# Reading a minibinder's interface with a DUF1905 domain-containing protein

The starting design is a helical, 71-residue minibinder that rests mainly its first and fourth helices against the target, a DUF1905 domain-containing protein.

Target sequence: MADDETTFETTIGVEVKGDVWSCVEIPDSVAFLGTGRSVKVDAVVDDVRLENVGAVVTGTGGHMVSLSAKVRKTLGKEIGDPVRVTVTKR

Starting design: NKKEFREFFDIFIDFFTEAGQKWLRENPEEARKIYDRLLKKGRAKGLSDDKVVVNTLIDMYKEVKRIVKNQ

Predicted starting complex, target first:
């Protein structure tokens, strides 16, 4: 089914407990993933592949994916920068 | 708690720094004890289940970062 992936544009940065973390938030993630629990996904951020990474609950009803320091270095991007993200369910 | 920690580890490992990931893989028993302590602490605050998971992740990130910095 075409529902196994979602593509969106977002800005790097998710506020959690008063700090901004180098993550991207998946829009409408509970509806997309079919669960409110943290799960594994595949992601492509711009052109960088992230295989079998965590889609982690934010504590506010959504999920986020962490962009490691290696990923951010490869992207040449940091918190506040725009990215195009494709998330695929596993 | 061992099953809970393994699920936590599998899902959340990519949130940690590269040095933190290495430490966690090399020190699974100490990592589990830290996880258990922080989870219990967050639950004692009355946090909802999803908030306790995020709180535990953030606190564990800080603890692991401190540990690897002191090595």
């Amino acid at each position: 089914m075409a529902d196994d992936e979602t593509t969106f544009e977002t800005t790097i940065g998710v506020e959690v407990k008063g700090d901004v973390w180098s993550c991207v938030e998946i829009p409408d993630s509970v509806a997309f993933l079919g669960t409110g629990r943290s799960v594994k996904v595949d992601a492509v951020v711009d052109d960088v592949r992230l295989e079998n990474v965590g889609a982690v609950v934010t504590g506010t009803g959504g999920h986020m994916v962490s962009l490691s320091a290696k990923v951010r270095k490869t992207l040449g991007k940091e918190i506040g920068d725009p990215v195009r993200v494709t998330v695929t369910k596993r | 708690n061992k099953k809970e920690f393994r699920e936590f580890f599998d899902i959340f490992i990519d949130f940690f720094t590269e040095a933190g990931q290495k430490w966690l893989r090399e020190n699974p028993e100490e990592a589990r004890k830290i996880y258990d302590r922080l989870l219990k602490k967050g639950r004692a605050k009355g946090l909802s289940d999803d908030k306790v998971v995020v709180n535990t992740l953030i606190d564990m990130y800080k603890e692991v970062k401190r540990i690897v910095k002191n090595q």

All structures and binding outcomes here are computed predictions, not laboratory measurements.

On binder helix 1, F15 lies against target C23, M64 and S66, while D14 forms a salt bridge with target K40. Helix 4 covers target V16, K17, W21 and V57 through G59. Each mutant is made from and compared with the reference, the best design so far. Mutated positions always belong to the binder.

## I to M at position 58

Should this mutant be considered a downgrade from the starting design?

Prediction: No, essentially a lateral move. Methionine on helix 4 meets target V16, K17 and W21 just as isoleucine does, so one hydrophobic side chain apparently substitutes for another. I58 stays.

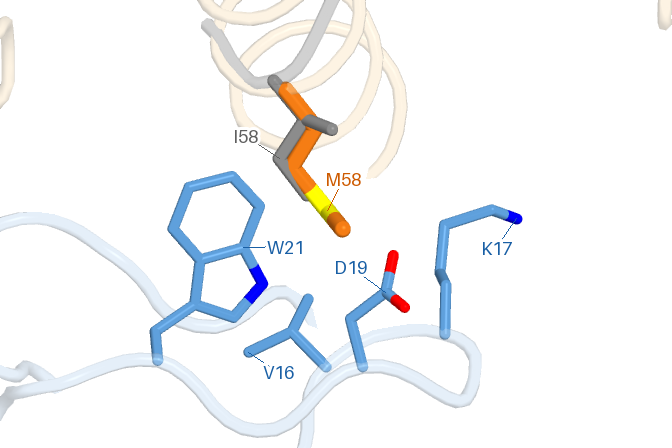
I to M at position 58, with the old side chain gray, the new one orange, and target V16, K17, D19 and W21 blue. In every panel, a dashed line is a polar contact in that particular model; the discussion ignores those that don't recur across predictions.

## V to L at position 54

Does this mutation weaken or strengthen the binder's grip?

Prediction: Neither, the modelled grip is essentially unchanged. The longer leucine on helix 4 keeps target T58 and trades V57 for V16, plausibly an even exchange of nonpolar contacts. V54 stays.

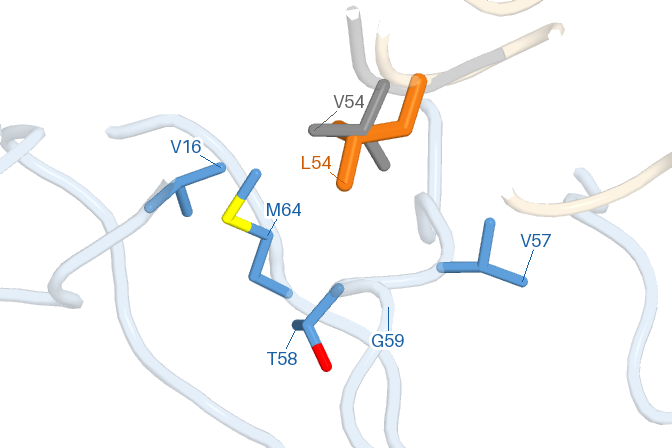
V to L at position 54, near target V16, V57 and T58.

## I to Y at position 11

Is tyrosine at this helix 1 position an upgrade?

Prediction: No, more of a sidegrade. Isoleucine touches target S38, and the larger ring also reaches V39 and K40. The wider coverage brings no computed advantage, so I11 stays.

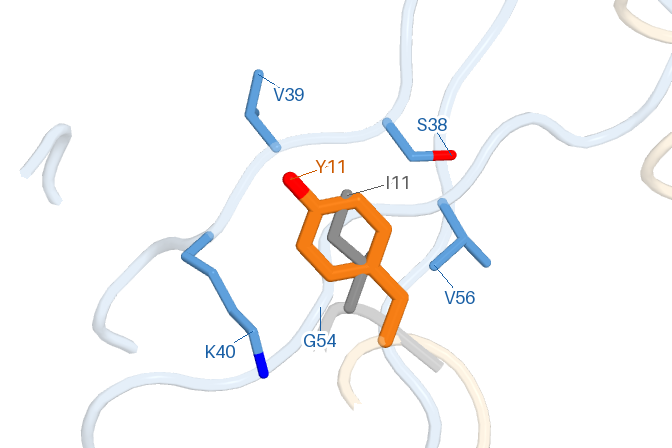
I to Y at position 11, beside target S38, V39 and K40.

## D to N at position 10

Does removing this charge from helix 1 count as a downgrade?

Prediction: No, the mutant is about level. Aspartate's backbone hydrogen bond to target K40 gives way to a glancing contact, and binder F12 leaves target S38. These losses seem tolerable, and the reference stands.

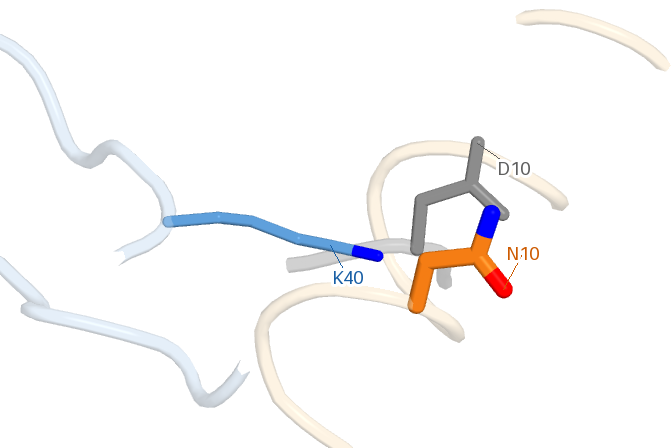
D to N at position 10, beside target K40.

## D to Y at position 50 and Y to I at position 61

Do these helix 4 mutations loosen or tighten the hold?

Prediction: Neither, the expected hold is similar. Y50 rests on target V57 and G61, which aspartate only grazes, and I61 keeps the old tyrosine's contact with target W21. Neither mutation is kept.

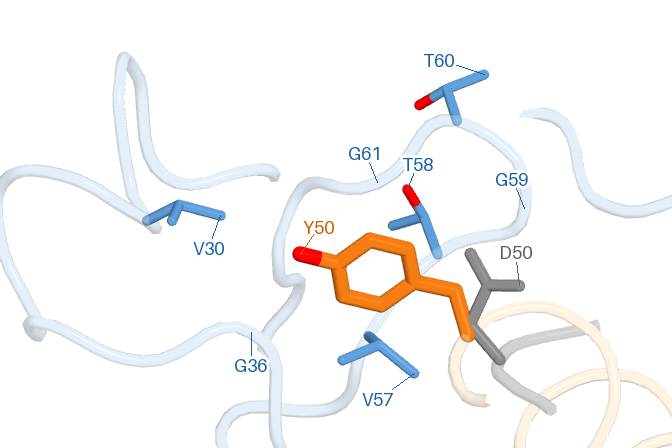
D to Y at position 50, near target V57, G59 and G61.

## D to W at position 14 and D to H at position 50

Is this pair an upgrade?

Prediction: No, a downgrade, and it is dropped. In the reference, D14 pairs with target K40 and touches V53, while D50 skims the target around G59. The mutant cannot be placed reliably, so its contacts are unknown. Replacing a salt bridge with a bulky ring may hurt, but neither mutation is isolated.

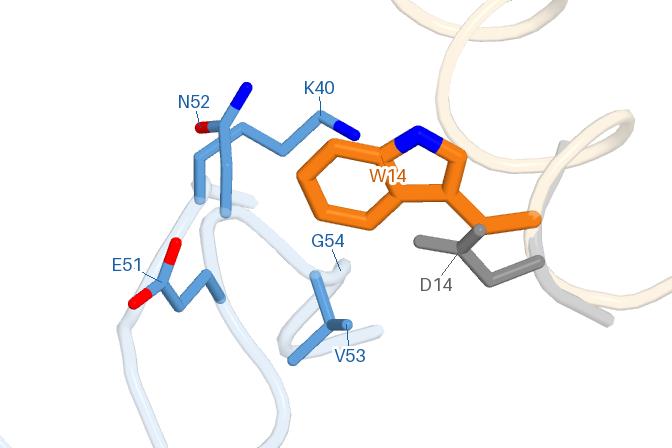
D to W at position 14, overlaid on the reference's pose near target K40, V53 and G54.

## Y to R at position 61

Should arginine here be considered a downgrade?

Prediction: No, an upgrade, and this mutant becomes the reference. Both side chains lie against target W21, but arginine's positive charge may suit the electron-rich ring better. Elsewhere, binder I11 gains target K40 and binder L57 gains W21, while binder N55 loses its hydrogen bond to target K17.

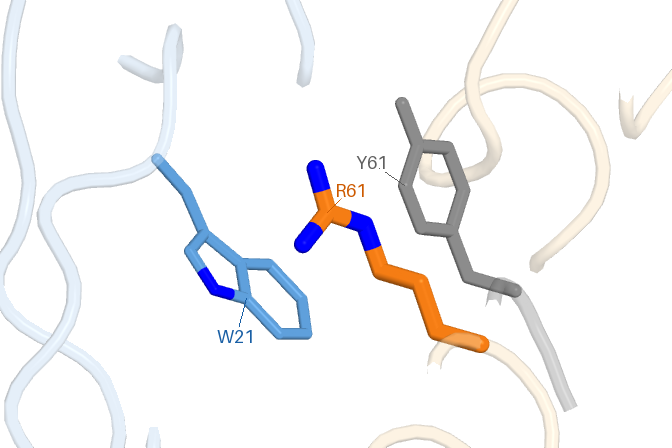
Y to R at position 61, beside target W21.

## F to L at position 12 and D to Q at position 14

Do these helix 1 mutations weaken or strengthen the grip?

Prediction: Neither, the computed grip hardly changes. The smaller L12 keeps target V56 but loses S38. Q14 preserves the backbone hydrogen bond to target S66 that D14 makes in this reference. Binder E18 gains a salt bridge with target K70, without net benefit. The reference stands.

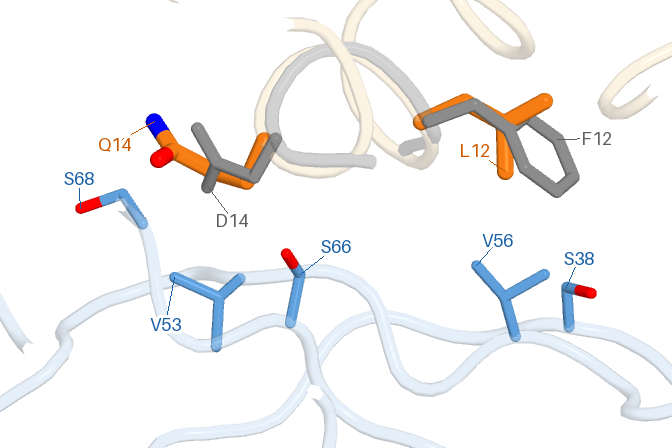
F to L at position 12 and D to Q at position 14, near target S38, V56 and S66.

## I to V at position 11 and I to A at position 58

Is shortening both side chains an upgrade?

Prediction: Yes, a large one, and both mutations carry forward. V11 keeps target S38 and K40, while A58 keeps target K17 and W21 but loses V16. Binder D14 now touches target V53 and hydrogen bonds to the backbone of G54, and binder D50 meets target G59. Less bulk may let the helices settle closer, though neither mutation can be credited alone.

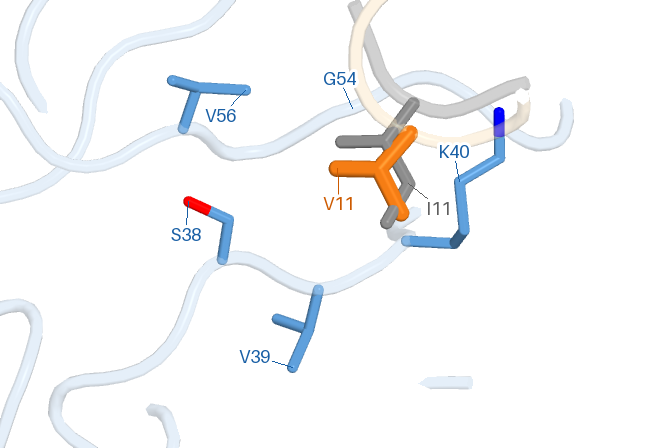
I to V at position 11, near target S38, V39 and K40.

## F to T at position 12 and G to Y at position 42

Does this pair amount to a downgrade?

Prediction: No, an upgrade, giving a new reference. T12 keeps target V56 and releases S38, while binder V11 gains target V39. On helix 3, where glycine has no lasting target contact, Y42 hydrogen bonds to target K17. The new bond, the smaller residue at 12, or both could be responsible.

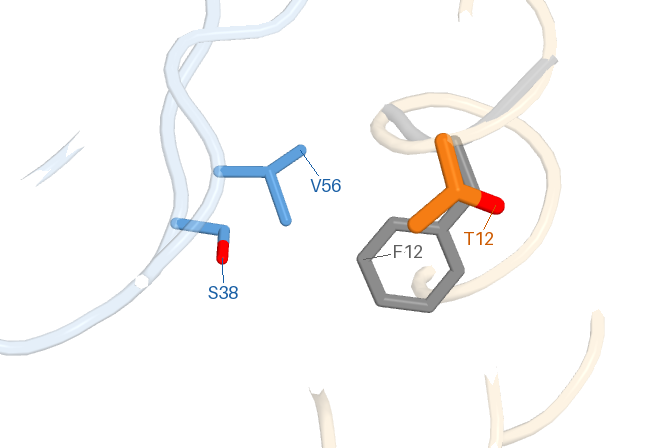
F to T at position 12, beside target S38 and V56.

## D to K at position 10 and N to Y at position 55

Does this mutant hold the target more loosely or more tightly?

Prediction: Neither, the modelled hold is comparable. The hydrogen bond from position 10 to target K40 survives charge reversal, presumably because it uses the backbone. Y55, like asparagine, touches target K17. Binder V54 gains target V16 and W21, while binder A58 loses K17. Neither mutation is kept.

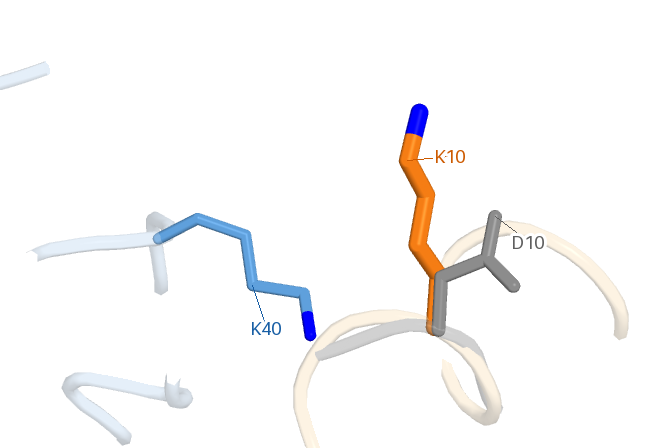
D to K at position 10, beside target K40.

## D to S at position 10 and L to F at position 57

Is this combination an upgrade?

Prediction: No, a downgrade, so the reference stands. S10 keeps the backbone bond to target K40, and F57 on helix 4 adds target V56 to leucine's W21 contact. Binder V11 and V54 also gain contacts, so the contacts alone do not explain the decline. Since position 10 tolerates other substitutions, the bulkier ring is the likelier, though unproven, cause.

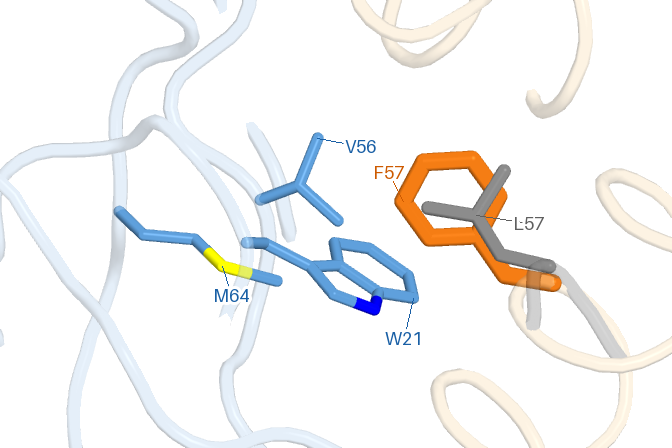
L to F at position 57, near target W21, V56 and M64.

## T to F at position 12 and D to E at position 50

Should this mutant be considered a downgrade?

Prediction: Yes, and it is dropped. F12 regains target S38 alongside V56. E50 keeps target V57 and G59 and adds hydrogen bonds to the loop backbone at G59, T60 and G61. However, binder V11 loses target V39 and binder K51 loses G59. The larger residues may disturb their neighbors enough to outweigh the new bonds.

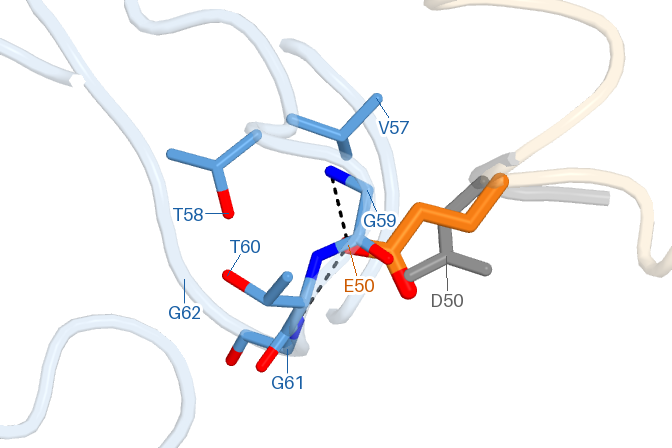
D to E at position 50, beside target V57 through G62.

## L to R at position 57

Does arginine here weaken or strengthen the grip?

Prediction: It greatly weakens the expected grip, so L57 stays. Arginine retains target W21, adds V56 and hydrogen bonds to the backbone of V57. Among other shifts, binder T12 loses target V56, and binder D50 loses target V57 and G59. A long, charged side chain probably fits this nonpolar patch poorly.

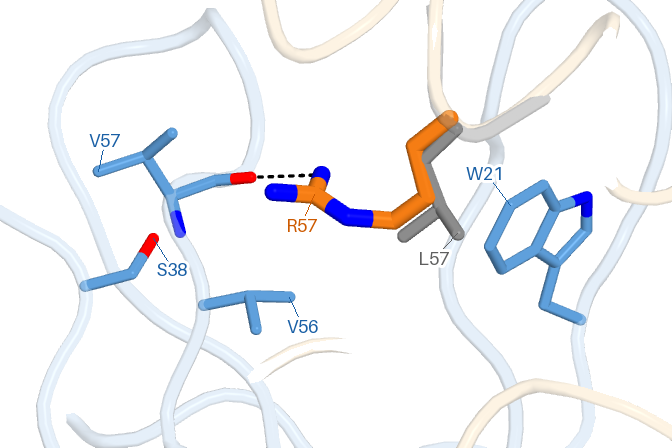
L to R at position 57, near target W21, V56 and V57.

## V to E at position 53

Is glutamate at this helix 4 position an upgrade?

Prediction: No, a sidegrade. It preserves valine's contact with target V57 and adds a hydrogen bond to target S38, which may only repay the cost of drawing a charge away from water. The mutation is not kept.

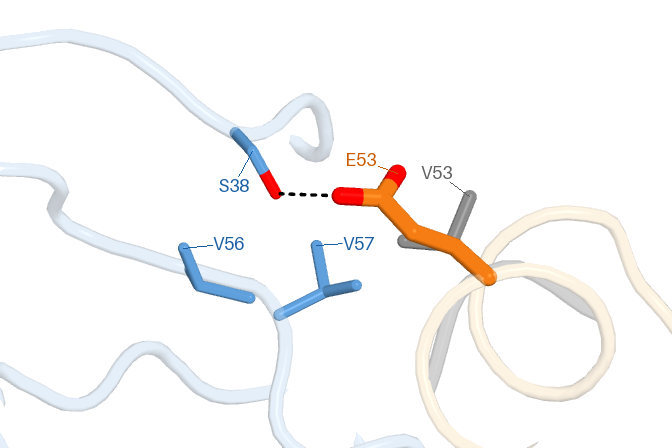
V to E at position 53, near target S38 and V57.

## V to Y at position 11 and R to F at position 61

Do these two aromatic residues make a downgrade?

Prediction: Yes, and neither is kept. Y11 adds target K40 to S38 and V39, but F61 lacks arginine's steady contact with target W21, and binder D14 loses its bond to target G54. Tyrosine at 11 is neutral in the starting design, which points toward position 61, although bulk at 11 could matter more in this reference.

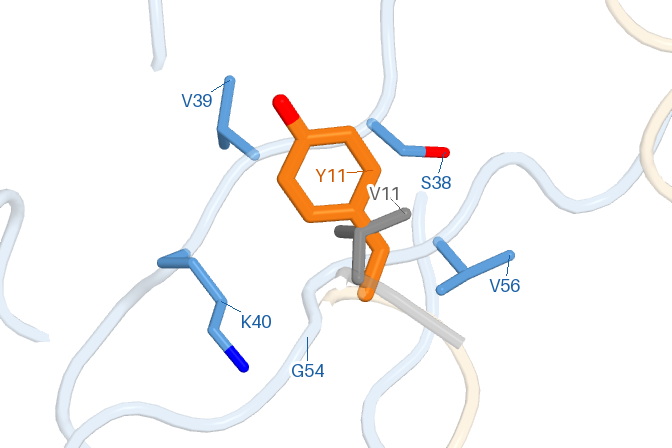
V to Y at position 11, near target S38, K40 and G54.

## What this target wants

The best design carries I to V at position 11, F to T at position 12, G to Y at position 42, I to A at position 58 and Y to R at position 61. It is predicted to be far better than the start, with a confidently modelled interface.

Final design: NKKEFREFFDVTIDFFTEAGQKWLRENPEEARKIYDRLLKKYRAKGLSDDKVVVNTLADMRKEVKRIVKNQ

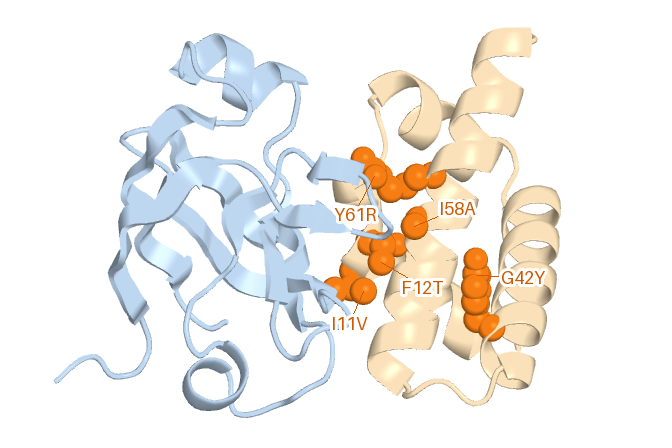
The final complex, with the target pale blue, the binder pale orange and side chains that differ from the start as orange spheres.

On binder helix 1, the predictions favor a design with aromatic F15 against target W21, C23, V56 and M64 through S66, although F15 itself is never varied. Compact V11 and T12 sit nearby, D14 hydrogen bonds to target G54 and S66, and position 10 accepts different polar side chains.

On helix 4, they favor leucine at 57, small alanine at 58 and arginine at 61 around target W21. Target K17 receives a hydrogen bond from binder Y42 and a salt bridge from binder D59. Support for V11, T12, Y42 and A58 comes only from paired mutations.

The predictions argue most clearly against arginine at 57, and more tentatively against large rings at 14 and 57 or phenylalanine at 61. Added contacts alone are a poor guide, since larger side chains often touch more of this target without improving predicted binding.